Stepwise changes to a minibinder against a Streptomyces ATP-binding protein

The target is an ATP-binding protein from Streptomyces, or possibly one domain of it: MQGVPVRAAEARNFVHDLLHKIGSPVDDLALVDALLVTTELVTNAQRHGGGLTGFTARVVEGCLEVAVEDGSAHCPAAASPQTPGRDPGATGGYGWPLIQRLARSVEITATVTGKTIRVILPL

The starting design is a 91-residue minibinder: MRIDDMNFSQFKKEVSRVAALAIAQAPEKAAKIRRLASLLKNPKPEHVEEKIEAMGLFDDGIDDEVARNMMLMIRQVYRGWSEGRKEWFSQ

The predicted pose of the binder on its target:
């Protein structure tokens, strides 16, 4: 992707095309999970990170790596465990916990201007 | 209750509820959203690609939460198939 996606759907399309090109079948559930996590990462950066400032996705050793950069030093995990009793049918309670449930690993790295969240998903 | 924890009867009701919200937000997509909802409530493995392509319906005019719930329901159908949940596919 040449630029930072404006909307989550744009990032989903990039990931979808990337996984289509790798020449071996990707499990349908893994594809859906990749698109879900991509959506949540982008919307998290937009809602809680002050805007998405970087986006990369690539296939490494049979896994999908998705990384987003934003302008906030705040760790999203600190917000998720502190909101008990949210209605699971609403927006609350799905975002960050969903990423953590679906990802093989999540790494958050501080940057000069904010942070990078890097997620590894099995394919 | 999470979508992951619903039985099929509860799942079908939730599909209808979320589809109605999506249609209210993007009425121009109503026919495609109704088609997706029908596929989710009577799922068949041969419609996999159609369900994946439907994830692109939620790029304009639909709240991220509603879009996420639709994608989660798509995911739940794929899980049900891979886990052999006969009641989901007995129609």
């Amino acid at each position: 992707m040449q630029g930072v996606p404006v909307r989550a759907a744009e990032a989903r399309n990039f990931v979808h095309d990337l996984l289509h090109k790798i020449g071996s079948p990707v499990d349908d559930l893994a594809l859906v999970d990749a698109l879900l996590v991509t959506t949540e990462l982008v919307t998290n950066a937009q809602r809680h990170g002050g805007g998405l400032t970087g986006f990369t996705a690539r296939v490494v050793e049979g896994c999908l790596e998705v990384a987003v950069e934003d302008g906030s030093a705040h760790c999203p995990a600190a917000a998720s465990p502190q909101t008990p009793g949210r209605d699971p049918g609403a927006t609350g309670g799905y975002g960050w916990p969903l990423i953590q449930r679906l990802a093989r690993s999540v790494e958050i790295t501080a940057t000069v201007t904010g942070k990078t969240i890097r997620v590894i998903l099995p394919l | 209750m999470r979508i992951d924890d619903m039985n099929f009867s509860q799942f079908k009701k939730e599909v209808s509820r979320v589809a109605a919200l999506a249609i209210a937000q993007a009425p121009e997509k109503a026919a495609k959203i109704r088609r997706l909802a029908s596929l989710l409530k009577n799922p068949k493995p041969e419609h996999v690609e159609e369900k994946i392509e439907a994830m692109g319906l939620f790029d304009d005019g639909i709240d991220d939460e509603v879009a996420r719930n639709m994608m989660l329901m798509i995911r739940q159908v794929y899980r049900g198939w891979s886990e052999g949940r006969k009641e989901w596919f007995s129609q």

Nothing here was measured; every structure and outcome is a computed prediction.

The binder meets a largely helical surface. From its helix 3, V48, I52 and M55 rest against target D28, L31, V32 and L35. From helix 4, M71 and L72 lie against target L36, while D64, R68 and R75 form salt bridges with target R47, E40 and D33, respectively. Binder loops add bridges from D4 to target R101 and from D60 to target R7. Each step modifies the parent, the best design so far, and is compared with it.

1. R75M replaces a helix 4 arginine that lies along target L29, V32 and L36 and pairs with D33. Predicted affinity falls sharply, and the variant cannot be placed reliably on the target. Methionine is long but uncharged, so losing the salt bridge is a likely cause.

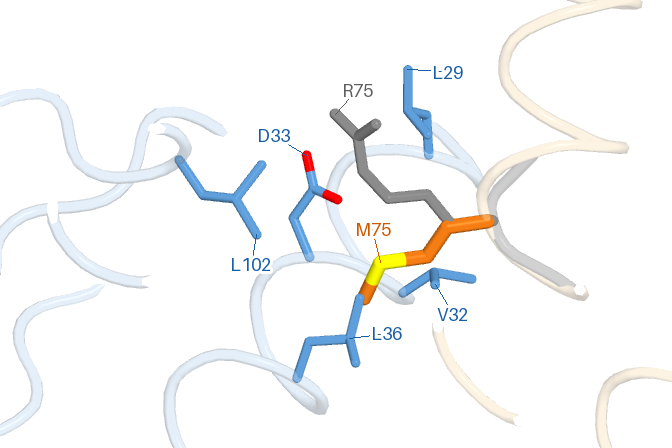
R75M, overlaid on the parent's pose near target L29, V32, D33 and L36, with the old side chain gray, the new one orange and target residues blue. The close-ups each come from a single predicted structure, whose polar contacts are dashed; the text goes by what most predictions agree on, which may be fewer bonds.

2. N69I alters a helix 4 residue that only grazes target Y94. Predicted affinity rises greatly, and this variant becomes the parent. I69 meets target loop residue T91, and the binder shifts, gaining a hydrogen bond from E49 to target H16 and losing the bridge to target R7. The benefit may come from this repositioning or from removing asparagine, a poor helix former.

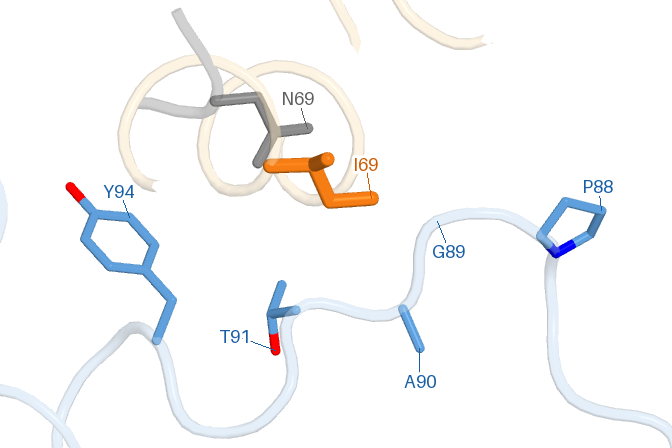
N69I beside target T91 and Y94.

3. A31E, L57F and S82R come together. Of the old residues, only S82 keeps contact with the target, at L29. The combination is predicted to be deleterious and is dropped. R82 adds a salt bridge to target D27, but the pose moves and binder D4 loses its bridge to target R101. That trade may be unfavorable, though no single change can be blamed.

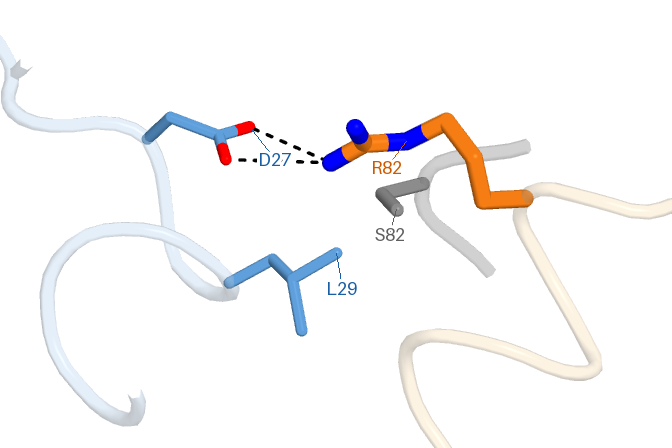
S82R beside target D27 and L29.

4. L72Y changes a helix 4 leucine nestled against target Y94 and L98. A large decrease in predicted affinity follows. Tyrosine touches the same pair, but the binder shifts and its R68 comes near the like-charged target R47. The site probably suits a compact aliphatic group better than a bulky ring with a polar tip.

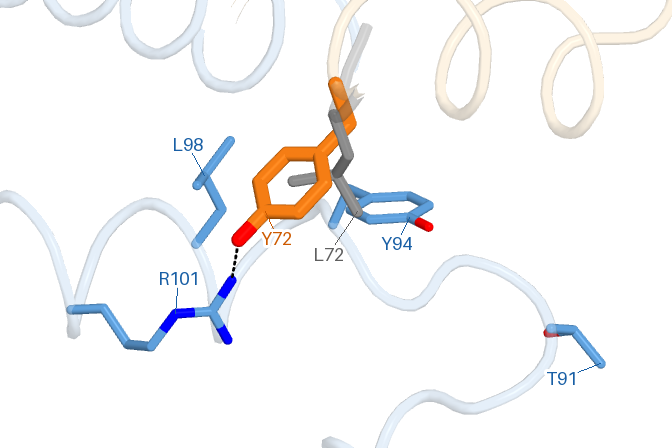
L72Y among target T91, Y94, L98 and R101.

5. E14Y affects a helix 1 position with no lasting target contact. Predicted affinity falls. Tyrosine also finds no partner, and elsewhere binder M55 loses touch with target L36. The contacts offer no direct explanation.

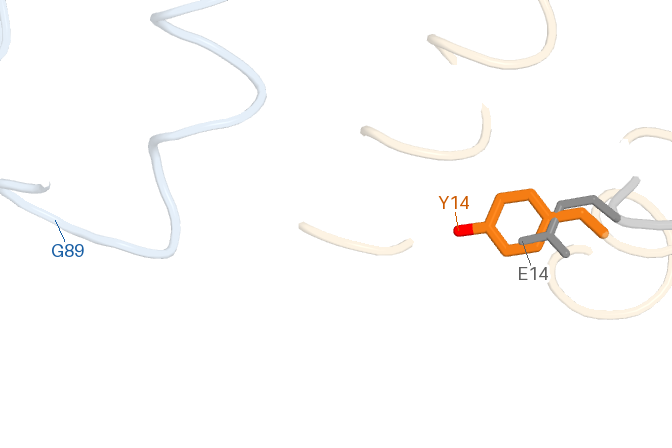
E14Y with target G89.

6. I69R exchanges the isoleucine that touches target T91. The change is predicted to be neutral, and I69 stays. Arginine does about as well without any stable contact, which suggests that the gain in step 2 owes more to removing asparagine than to touching T91.

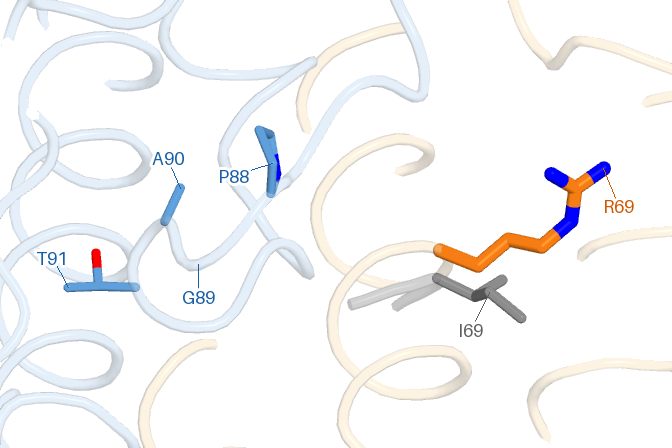
I69R beside the target loop from P88 to T91.

7. R2L removes a positive loop charge lying close to target R101. Predicted affinity is essentially unchanged, so R2 remains. Leucine makes no persistent contact, and in the shifted pose binder E49 loses its hydrogen bond to target H16. Any repulsion relieved seems small or offset.

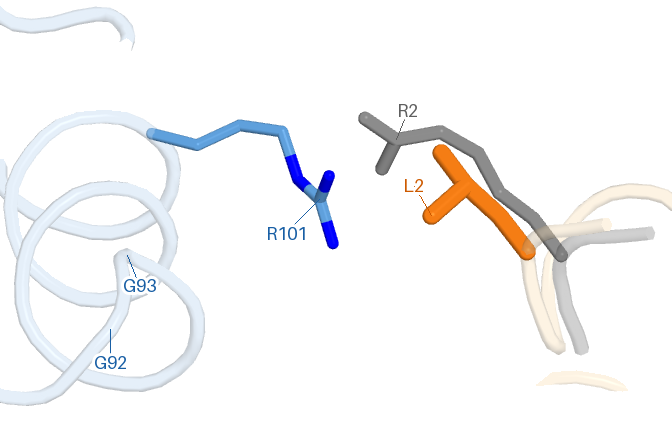
R2L near target G92, G93 and R101.

8. G56W puts a large ring on helix 3, where glycine just brushes target R12. The predicted effect is neutral, and the parent stands. Tryptophan lies against target A9, R12 and L35 and hydrogen-bonds to N13 and the A9 backbone. However, the binder moves and its I52 leaves target L31 and L35, so gains and losses may cancel.

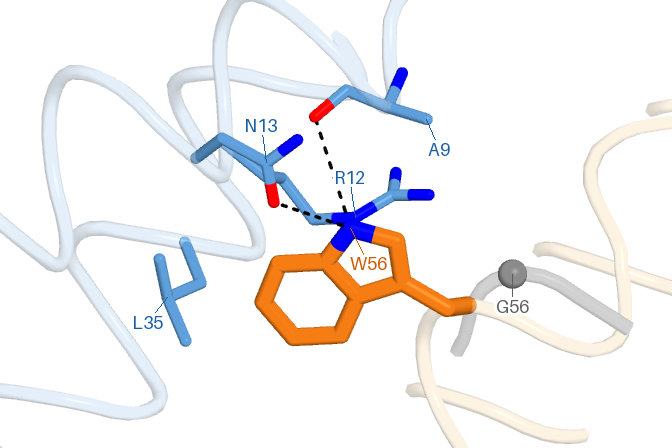
G56W among target A9, R12, N13 and L35.

9. Y78F removes the hydroxyl from a helix 4 ring that rests on target D28, L29 and V32. Predicted affinity increases, and the change is carried forward. Phenylalanine keeps the same neighbors. This partly hydrophobic patch plausibly prefers a plain ring, since a hydroxyl is costly to shield from water unless it finds a partner.

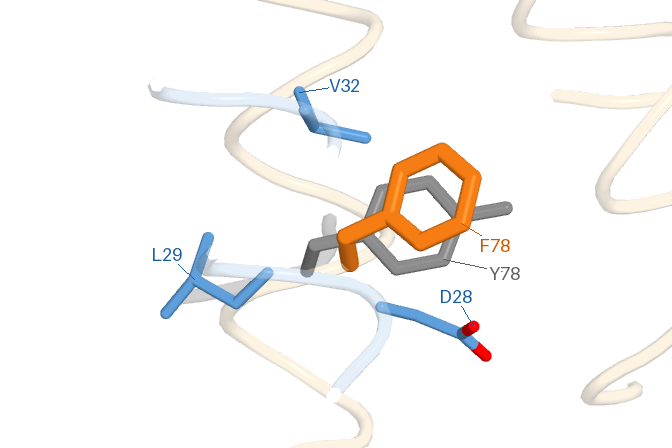
Y78F against target D28, L29 and V32.

10. D64G removes the helix 4 side chain that pairs with target R47. Predicted affinity holds about level, and the change is not kept. Glycine has no stable contact, while binder R2 gains a bridge to target D87. Either that compensates, or the original pair contributes little.

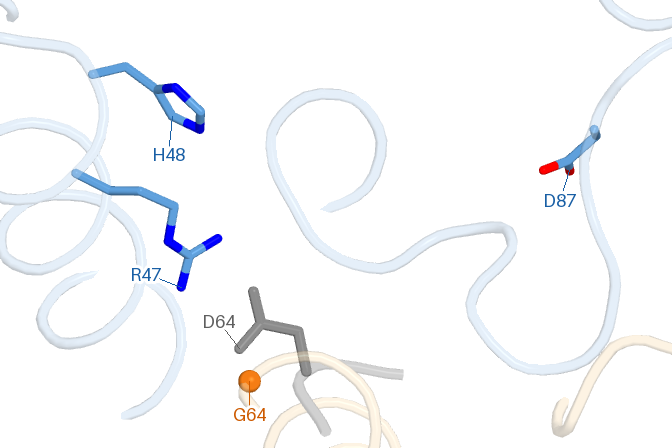
D64G near target R47, H48 and D87.

11. M71R replaces a helix 4 methionine that touches target T39 in the parent. It is predicted to be neutral, leaving the parent in place. Arginine reaches target L36 as well as T39 but sits near target R12, so repulsion may offset the added packing.

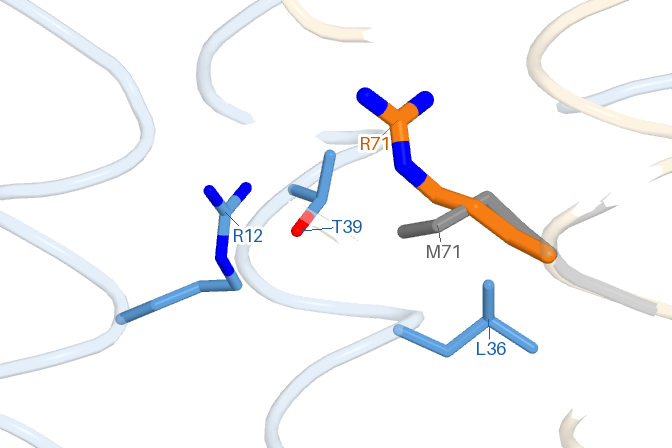
M71R beside target R12, L36 and T39.

12. G80I adds a branched side chain at a helix 4 position away from the target. Predicted affinity decreases. Isoleucine makes no contact either, so the interface does not explain the result; strain within the binder is one possibility.

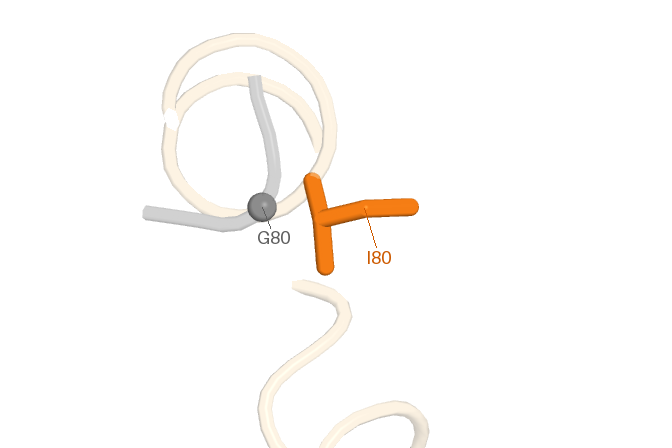
G80I, with no target residue close enough to draw.

13. V48K, D64E and M71R are combined. In the parent, V48 touches target D28, D64 pairs with target R47, and M71 meets target T39. The set is predicted to be beneficial, and all three enter the parent. K48 forms a salt bridge with D28, E64 keeps R47 and adds a hydrogen bond to target H48, and R71 sits as in step 11. Because M71R alone is neutral, the charge match at 48 or the longer reach at 64 probably helps, but neither is isolated.

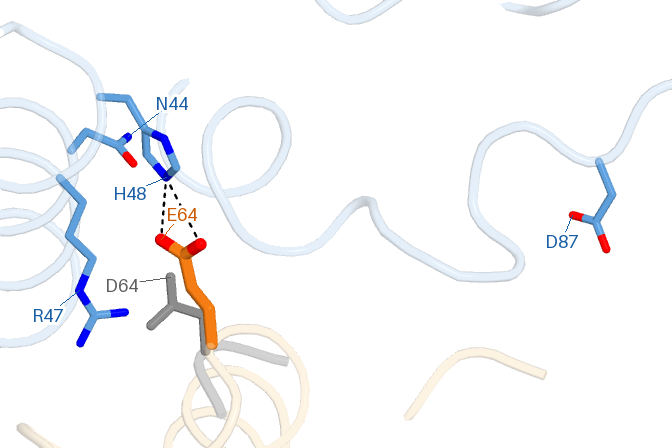
D64E near target N44, R47 and H48.

14. E65Y replaces a helix 4 glutamate that hydrogen-bonds to the backbone of target G92. Predicted affinity hardly moves, and E65 is retained. Tyrosine leans on target T91 instead, apparently trading one loop contact for another of similar worth.

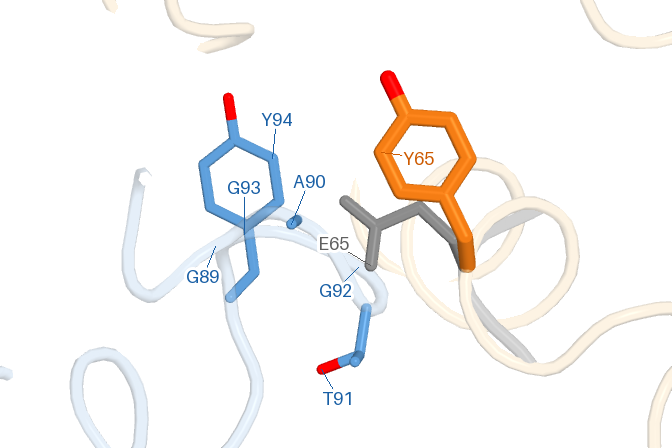
E65Y along the target loop from G89 to Y94.

15. I52N, R68Q and R75P are made together. I52 touches target V32; R68 pairs with target E40, hydrogen-bonds to N44 and lies against Y94 and G95; R75 bridges to target D33 amid hydrophobic neighbors. Predicted affinity falls steeply, and no dependable pose emerges. Proline may disrupt helix 4, and the set also removes charged and hydrophobic partners for the target, but these effects cannot be separated.

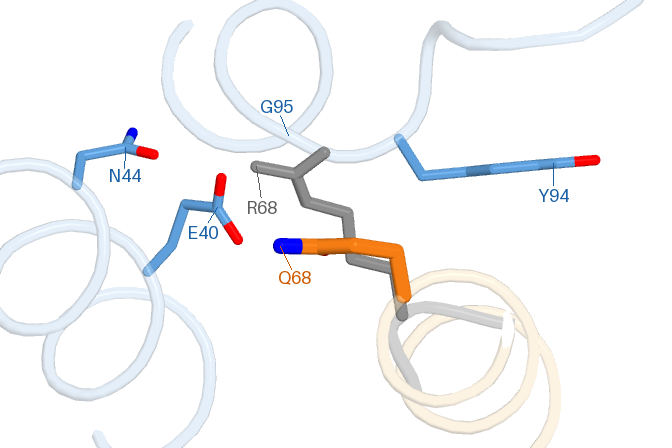
R68Q, overlaid on the parent's pose near target E40, N44, Y94 and G95.

16. D4E, E64D and R75L alter residues that pair with target R101, R47 and D33, respectively. Together they are predicted to be strongly deleterious. E4 and D64 keep their bridges, though the hydrogen bond to target H48 is gone. L75 touches target V32, L36 and L102 but cannot pair with D33. Given step 1, losing R75 is the likeliest cause, although the other changes may contribute.

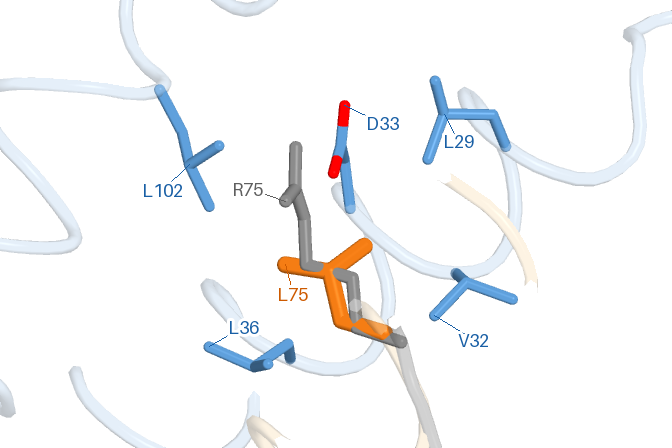
R75L among target V32, D33, L36 and L102.

17. R79S shortens a helix 4 residue that only skims target L29. The change is predicted to be neutral and is not adopted. Serine has the same glancing contact, suggesting that this side chain adds little to the interface.

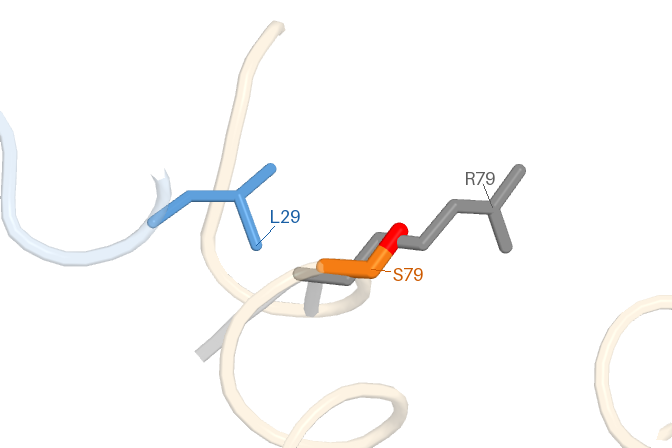
R79S near target L29.

The best design is the one from step 13, carrying V48K, D64E, N69I, M71R and Y78F. Its modelled interface is confident, and its predicted affinity is far above that of the start. Its sequence is: MRIDDMNFSQFKKEVSRVAALAIAQAPEKAAKIRRLASLLKNPKPEHKEEKIEAMGLFDDGIDEEVARIMRLMIRQVFRGWSEGRKEWFSQ

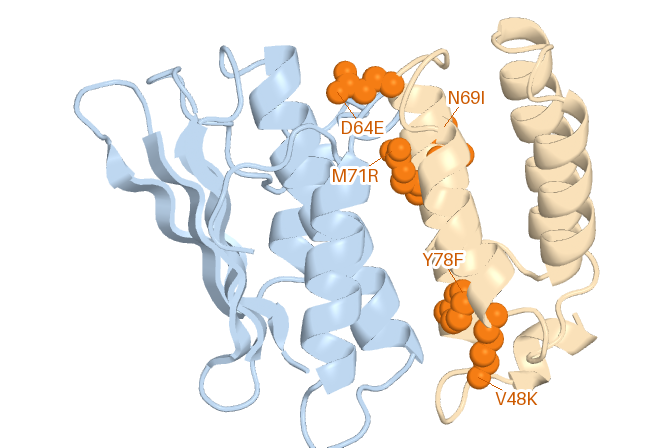
The final complex, with the target pale blue, the binder pale orange and side chains that differ from the start as orange spheres.

Against this target, the predictions favor an interface carried mainly by binder helix 4. They call for arginine at 75, pairing with target D33 while lying along L29, V32 and L36. They prefer leucine to tyrosine at 72, against target Y94 and L98, and phenylalanine to tyrosine at 78, against target D28 and V32. At 69, isoleucine or arginine serves better than asparagine.

Around this core, the favored design matches the target's charges, with K48 facing target D28 and E64 facing target R47 and H48, although these changes are supported only as part of a set. It also keeps R68 on target E40, D4 on target R101, and hydrophobic I52 and M55 near target V32, none of them tested alone. Binder positions 2, 56, 64, 65, 71 and 79 tolerate the single changes tried. The predictions argue against an uncharged residue at 75, a bulky polar ring at 72, tyrosine at 14 and isoleucine at 80, and they do not reward added contacts in every case, particularly when the binder shifts and gives up others.